# Shaping a minibinder against NrdI

How can a small helical protein cover a surface that mixes oily side chains, positive charges and exposed backbone? This site on the protein NrdI has all three. Hydrophobic groups favor burial, while charges and backbone polar groups pay a price for losing water unless the binder offers them new partners.

Target sequence: MGLIVYYSSATGNTEHFVSQLGQRFFKIDKKISSALVYEPYVLVVPTYADGEGRKAVPKPVIHFLNEVENRKLMRGVIGGGNRNFGRNYSLASKIIAEKCSVPCLYNFELRGTDEDVICVKKGLEKFWKQ

Starting minibinder, 79 residues: RRRRRDDDDDDAEVAALFAAFLAAVRAPDGDDDDALALYYRIRDTASVEQWRRQPESVQREAYRFVREVFLGERPRRRR

Co-folded model of the target and the binder:
Amino acid sequence: MGLIVYYSSATGNTEHFVSQLGQRFFKIDKKISSALVYEPYVLVVPTYADGEGRKAVPKPVIHFLNEVENRKLMRGVIGGGNRNFGRNYSLASKIIAEKCSVPCLYNFELRGTDEDVICVKKGLEKFWKQ
Amino acid sequence: RRRRRDDDDDDAEVAALFAAFLAAVRAPDGDDDDALALYYRIRDTASVEQWRRQPESVQREAYRFVREVFLGERPRRRR
């Protein structure tokens, strides 16, 4: 059992997905400027896209990861998106993976399918056995 | 900037952990659980700067390995 840190926009897609994973979770709240976590985690993040690919990472996620104590505990990132944005549909997770030097583990659309939930649950079980 | 610790043993320990990790990932009969445990030890021991100083190919190999374990897509040898 591990920790999921996530951010979810007003659509609630990411929260719906995360709620199905059977893990402990911590929601990044845009109204709280300096939350800290104290254990290893996987980040689940939606992509914001405006057709140009800039500002894909939500600002509350950027602020959370600016804390070195949070950044050092991240073990991987999972991205959500909307395939209507083409190949940039989960760009936030790719940007975070590169900038924070962690693997991008999985990508899902919108709230995810049942298959996505099953796959990620299995992956997390293997991931946290250590 | 990394003077918050004056212990050169941390750099040597990180180098040894990366060497062990890569050996475990690349071994034809390697145990993915052992390699994944080494990935976690590296993350617990190495700073982000120490990780980023590894060659990009080593970093990409680590990311690929971890993702493949997560997805259950490791190319396992069958004898």
């Amino acid at each position: 059992m591990g920790l999921i840190v996530y951010y979810s926009s007003a659509t609630g897609n990411t929260e719906h997905f995360v709620s199905q994973l059977g893990q402990r979770f911590f929601k990044i709240d845009k109204k709280i400027s300096s939350a800290l976590v104290y254990e290893p985690y996987v980040l689940v993040v939606p992509t914001y896209a405006d057709g140009e690919g800039r500002k894909a990472v939500p600002k509350p996620v950027i602020h959370f990861l600016n804390e070195v104590e949070n950044r050092k505990l991240m073990r991987g990132v999972i991205g959500g998106g909307n395939r209507n944005f083409g190949r940039n549909y989960s760009l936030a997770s790719k940007i975070i993976a590169e900038k924070c030097s962690v693997p991008c583990l999985y990508n899902f659309e919108l709230r995810g399918t049942d298959e996505d939930v099953i796959c990620v649950k299995k992956g997390l079980e293997k991931f946290w056995k250590q | 900037r990394r003077r918050r610790r004056d212990d050169d043993d941390d750099d040597a320990e990180v180098a040894a952990l990366f060497a062990a990790f890569l050996a475990a990932v690349r071994a034809p009969d390697g145990d993915d659980d052992d390699a994944l445990a080494l990935y976690y030890r590296i993350r617990d021991t190495a700073s982000v700067e120490q990780w980023r100083r590894q060659p990009e190919s080593v970093q990409r190999e680590a990311y690929r390995f971890v993702r493949e374990v997560f997805l259950g897509e490791r190319p396992r040898r069958r004898r």

All structures and binding effects described here are computed, and none has been measured. Each mutant is made from, and compared with, the best design so far, called the template.

In the starting model, binder helix 2 lies against the target's Arg75, Phe127 and Trp128. Helix 4 follows the target loop from Ser101 to Leu105 and reaches the target helix carrying Val120 through Phe127. Helix 3 adds hydrogen bonds near the start of that loop.

## Helix 2 and the target's exposed backbone

The first mutant, L36E+R67L, scores far below the template. Binder Leu36 originally rests against target Phe127, while Arg67, on helix 4, hydrogen-bonds to the backbone of target Cys104 and Leu105. The mutant cannot be placed reliably, so its contacts are unknown. Putting a carboxylate beside an aromatic ring could hurt, as could removing a hydrogen-bond donor, but the pair does not separate these effects.

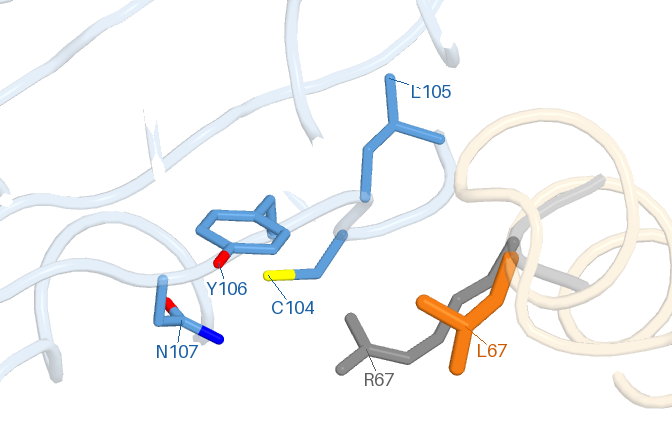
R67L overlaid on the template's pose near target Cys104, Leu105 and Tyr106, with the old side chain in gray, the new one in orange and target residues in blue. These views use one predicted model apiece and draw its polar contacts as dashes; the description keeps to bonds found in a majority of the models.

Y40H+R43I scores about level with the template and is not kept. Binder His40 preserves the tyrosine's packing against target Phe127 and Trp128 and its hydrogen bond to the Phe127 backbone, and it now hydrogen-bonds to target Arg75. Binder Ile43 still touches Arg75 but cannot make the arginine's bond to the backbone of target Ser101. A gain may be offsetting a loss, or both mutations may matter little.

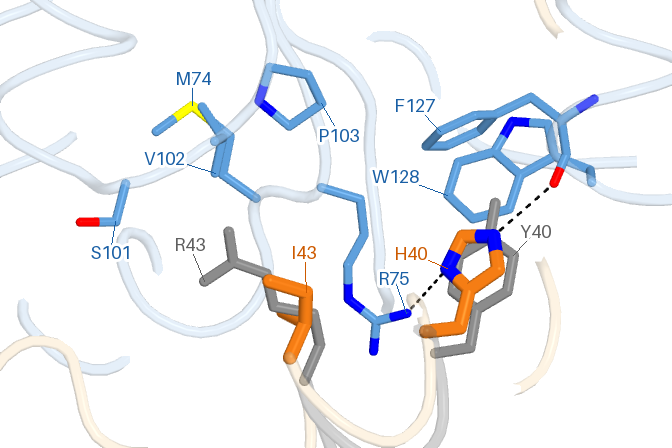
Y40H+R43I beside target Arg75, Ser101, Phe127 and Trp128.

On its own, R43T scores far below the template. Where binder Arg43 lies along target Arg75 and reaches the Ser101 backbone, threonine makes no consistent contact. Binder Tyr39 also loses its hydrogen bond to the Arg75 backbone. Threonine is probably too short to span the gap, and it offers less nonpolar surface than isoleucine.

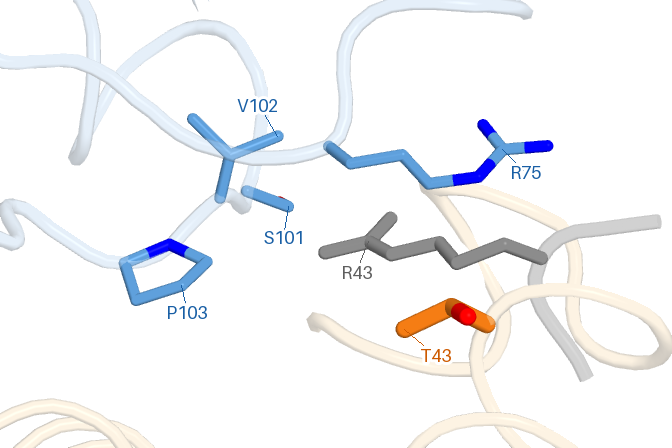
R43T with target Arg75, Ser101, Val102 and Pro103.

## Helix 4 and the hydrophobic patch

With V66K, the design scores far below the template. Binder Val66 sits against target Pro103 and Phe127, and the lysine mutant has no dependable bound arrangement. A likely reason is that a long, charged side chain finds neither room nor a polar partner between these nonpolar rings.

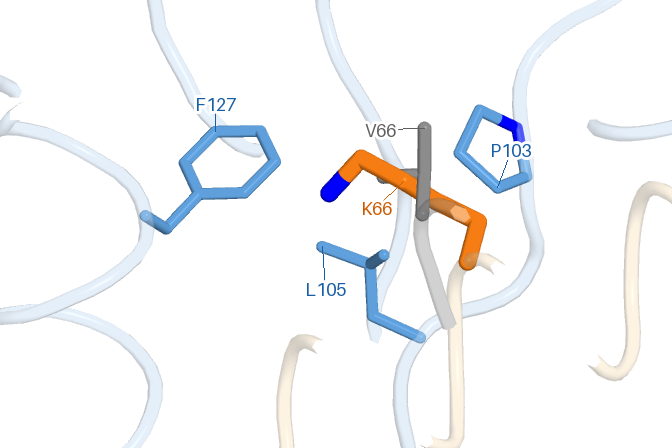
V66K facing target Pro103, Leu105 and Phe127.

F70N, one helical turn along, also scores far below the template. Binder Phe70 occupies a hollow lined by target Leu105, Val120, Gly123, Leu124 and Phe127, where the glycine's lack of a side chain leaves space for a ring. With asparagine, the binder's placement becomes uncertain. A small polar amide would presumably leave the hollow underfilled while giving up its own hydrogen bonds to water.

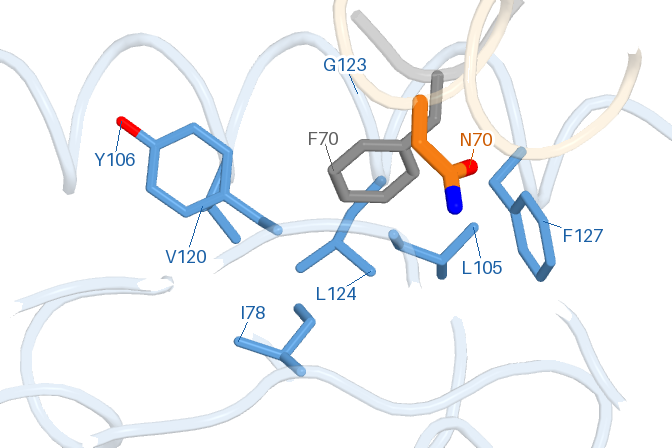
F70N laid onto the template's pose among target Leu105, Val120, Gly123, Leu124 and Phe127.

The mutant R67F scores far below the template. Binder Arg67 both leans on target Leu105 and hydrogen-bonds to the backbone there and at Cys104, and the phenylalanine version yields no trustworthy pose. Both hydrophobic replacements at this position have now accompanied large drops, this time with no second mutation. That suggests the exposed backbone needs a polar partner.

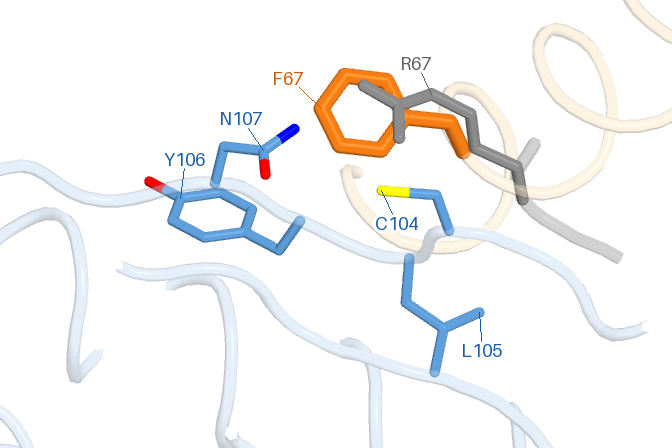
R67F alongside target Cys104, Leu105, Tyr106 and Asn107.

## Helix 2 beside target Arg75 and Phe127

L36Y+R43K scores below the template. Binder Tyr36 keeps the leucine's contact with target Phe127, adds a hydrogen bond to its backbone and reaches target Lys129. Binder Lys43 reproduces the arginine's contacts with target Arg75 and Ser101. These contacts do not explain the decline, a reminder that additional interactions need not improve a design.

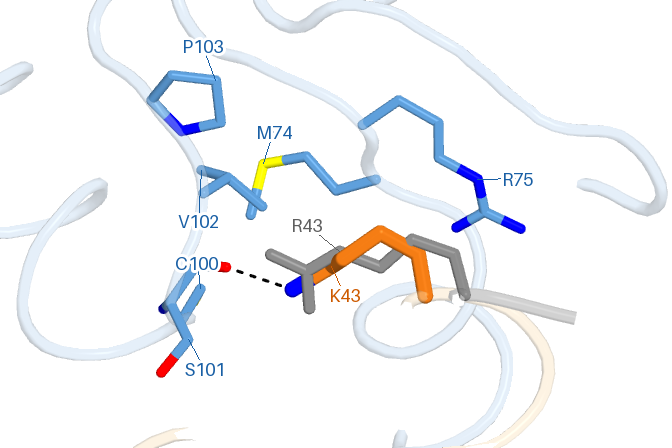
R43K near target Arg75, Ser101 and Val102.

R43Y likewise scores below the template. The tyrosine retains the packing against target Arg75 and the bond to the Ser101 backbone, and it also touches target Val102. Its neighbors lose out, however: binder Tyr39 drops its bond to the Arg75 backbone, and binder Tyr40 parts from target Trp128. Accommodating the rigid ring may shift the rest of helix 2.

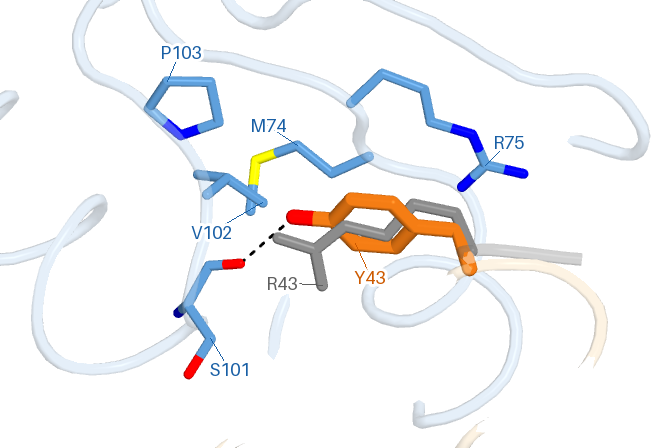
R43Y with target Arg75 and the loop from Ser101 to Pro103.

## The hollow at target Gly123

Next comes F70W, which scores far below the template. Tryptophan touches everything binder Phe70 does and extends to target Ile78. Elsewhere, binder Arg43 ends up close to the like charge of target Arg75. One reading is that the larger ring changes how the whole binder sits, so that an apparent local gain creates strain farther away.

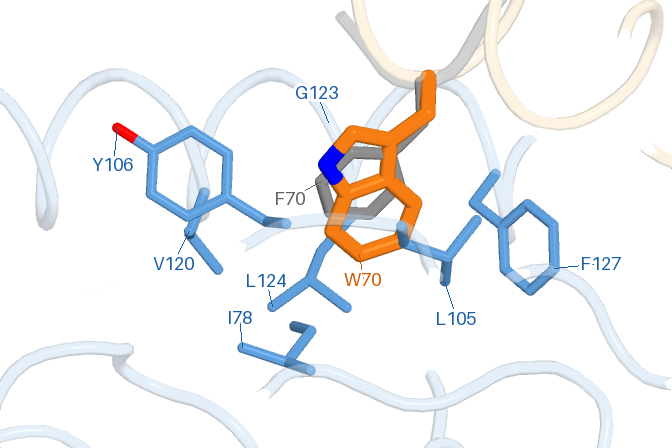
F70W among target Ile78, Leu105, Val120, Gly123, Leu124 and Phe127.

The pair V66L+F70V scores far below the template. The original side chains cover the target from Pro103 across the hollow, whereas the mutant settles into no credible pose. Both replacements are hydrophobic, so shape is the likelier problem. Valine may underfill the hollow, leucine may crowd its surroundings, or both.

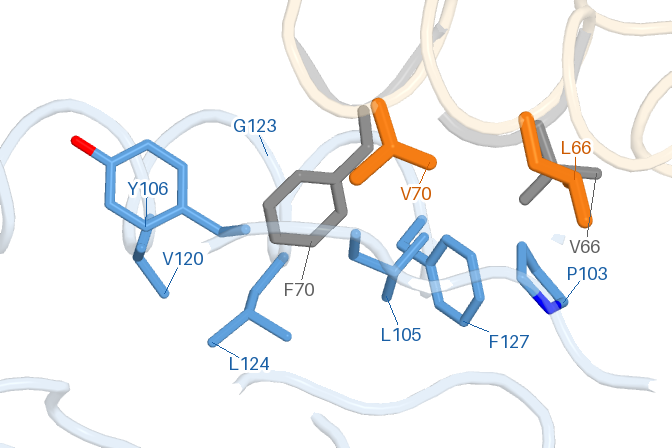
V66L+F70V superimposed on the template's pose, with target Pro103, Leu105, Leu124 and Phe127.

## The polar flanks at target Arg75 and Ser101

Y40H+Y63H scores far above the template and replaces it, so both histidines are carried forward. Binder His40 keeps the tyrosine's contacts with target Phe127 and Trp128, and it hydrogen-bonds to target Arg75 where the tyrosine only rests against it. On helix 4, His63 retains the bond to the target Ser101 backbone and the packing along Ser101, Val102 and Pro103.

Other residues join in: binder Trp51 now hydrogen-bonds to the side chain and backbone of target Ser101, and binder Tyr39 reaches target Phe127. Smaller rings that can still hydrogen-bond may let the binder seat more closely. Y40H has appeared before with no net benefit, but alongside R43I, so neither histidine can take the credit alone.

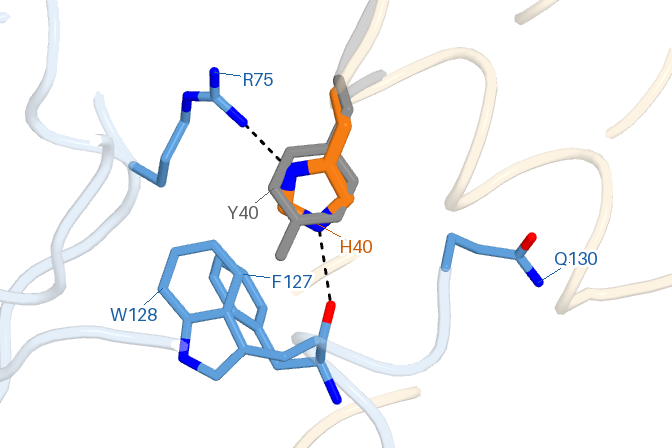
Y40H beside target Arg75, Phe127 and Trp128.

Against this new template, R43K+L71M scores about the same and is set aside. Binder Lys43 holds on to target Arg75 and the Ser101 backbone but loses the arginine's contact with Val102. Binder Met71 takes the leucine's place against target Tyr106. Around target Ser101, hydrogen bonds from binder Trp51 and Gln59 disappear while binder Arg52 steps in, which may partly compensate.

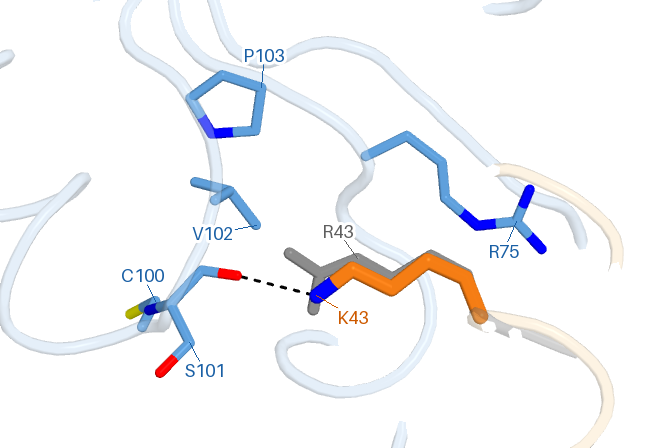
R43K next to target Arg75, Cys100, Ser101 and Val102.

## Around target Tyr106, Pro103 and Phe127

L71M alone also scores level with the template, and leucine stays. Either side chain lies against target Tyr106, suggesting that this spot accepts different shapes of similar size. Since the methionine changes little by itself, the previous mutant implies that lysine is a fair substitute for binder Arg43 in this template.

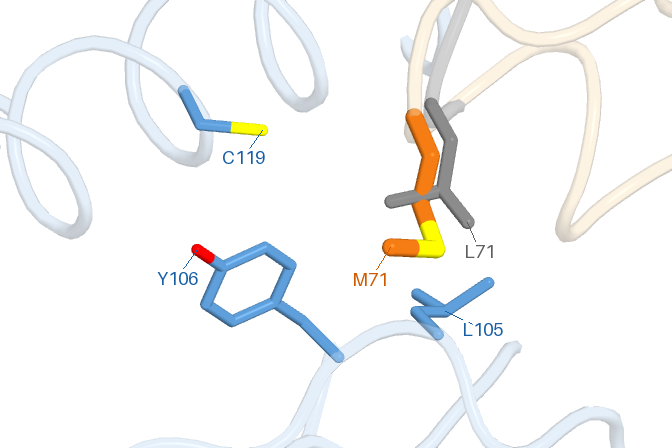
L71M with target Leu105, Tyr106 and Cys119.

V66G scores on a par with the template and is not adopted. Glycine only grazes target Pro103, Leu105 and Phe127, but binder Arg67 gains packing against Leu105, binder Val69 meets target Lys126, and binder His63 bonds to the target Ser101 side chain. These neighbors may make up for the missing valine. The earlier drop with lysine therefore seems to reflect added charge or bulk more than lost packing, although the templates differ.

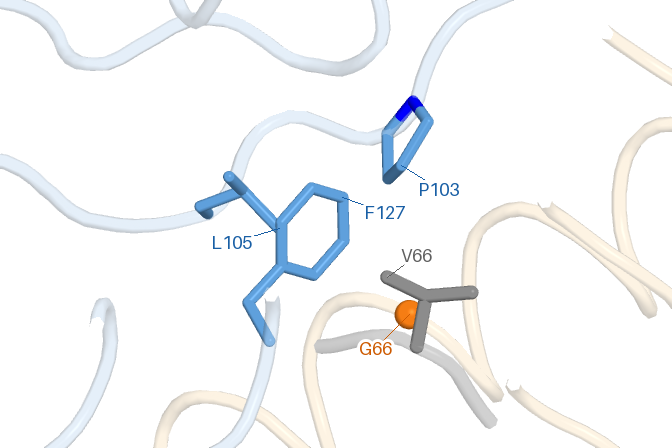
V66G opposite target Pro103, Leu105 and Phe127.

With Y39Q, the design scores far below the template. Binder Tyr39 hydrogen-bonds to the target Arg75 backbone while resting against Pro103 and Phe127, and glutamine sustains none of this. Binder Leu36 also leaves target Phe127, binder Asp33 loses its salt bridge to target Lys129, and binder Arg43 lies near the positive charge of target Arg75. The tyrosine's combination of a ring and a polar tip appears to hold helix 2 in position.

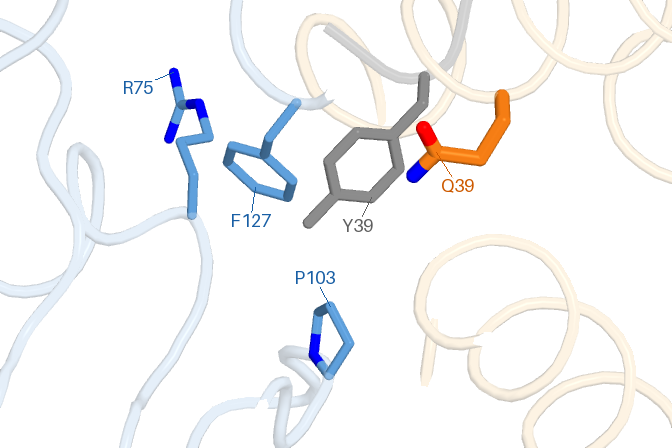
Y39Q near target Arg75, Pro103 and Phe127.

The double mutant L36R+L71R scores much like the template, which is retained. Each arginine preserves its leucine's packing, binder Arg36 against target Phe127 and binder Arg71 against target Tyr106. The former adds hydrogen bonds to the target backbone at Lys126 and Lys129, the latter at Leu105. The cost of dehydrating and ordering these long side chains may cancel what the new bonds offer.

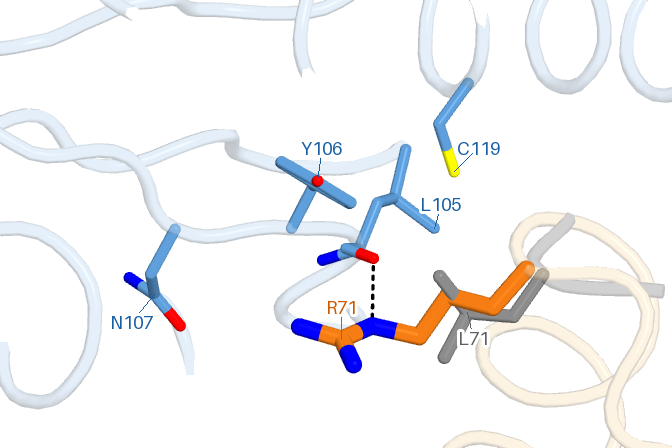
L71R beside target Leu105, Tyr106 and Asn107.

## Helix 4 at the target's Ser101 loop

H63N scores above the template and takes its place. Like histidine, binder Asn63 bonds to the target Ser101 backbone and touches Val102 and Pro103, but it trades packing against Ser101 for a hydrogen bond to the serine's side chain. Meanwhile, the backbone of binder Arg43 and Asp44 gains bonds to target Lys72, and Arg43 loses contact with Val102. A compact amide plausibly matches this polar turn better than a ring does.

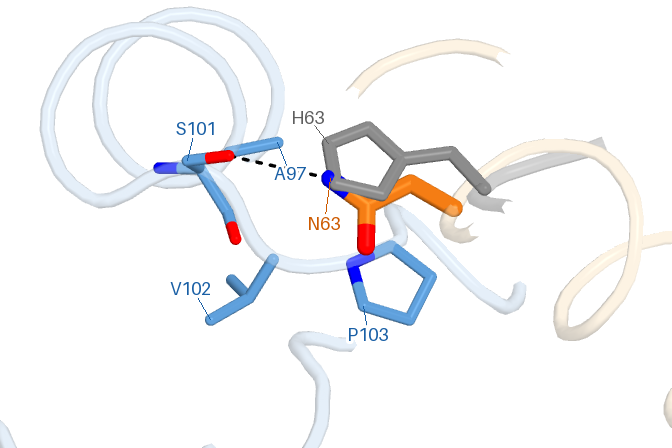
H63N with target Ser101, Val102 and Pro103.

## The interface as a whole

The best design is this last template, which carries Y40H+Y63N relative to the start. It scores far above the starting design, and its interface is predicted with confidence.

Final sequence: RRRRRDDDDDDAEVAALFAAFLAAVRAPDGDDDDALALYHRIRDTASVEQWRRQPESVQREANRFVREVFLGERPRRRR

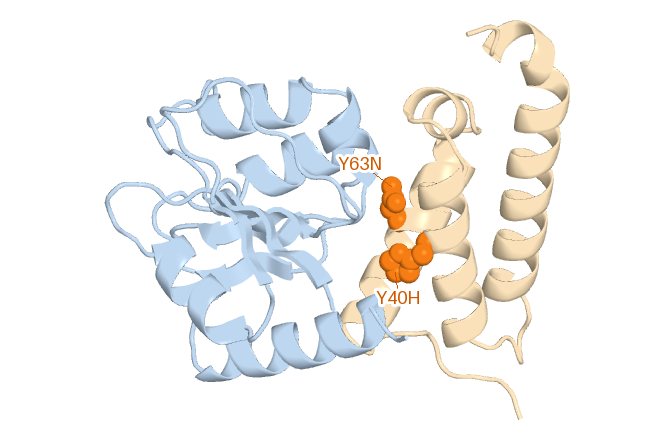
The final complex, with the target in pale blue, the binder in pale orange and the side chains changed by Y40H+Y63N as orange spheres.

The predictions favor a binder anchored by Phe70 in the hollow at target Gly123, and by Tyr39 linking target Pro103 and Phe127 to the Arg75 backbone. They also favor polar partners for the target's exposed loop: arginine at binder position 67, and a long, flexible donor such as arginine or lysine at 43. On the flanks, the best predicted combination uses compact hydrogen-bonding side chains, histidine at 40 and asparagine at 63.

Other binder positions look more forgiving. Position 71 accepts leucine or methionine, 36 and 71 together accept arginine, and 66 accepts valine or glycine. The computed results argue against lysine at 66, a hydrophobic residue at 67, threonine or tyrosine at 43, glutamine in place of the ring at 39, and either a smaller or a bulkier substitute for Phe70.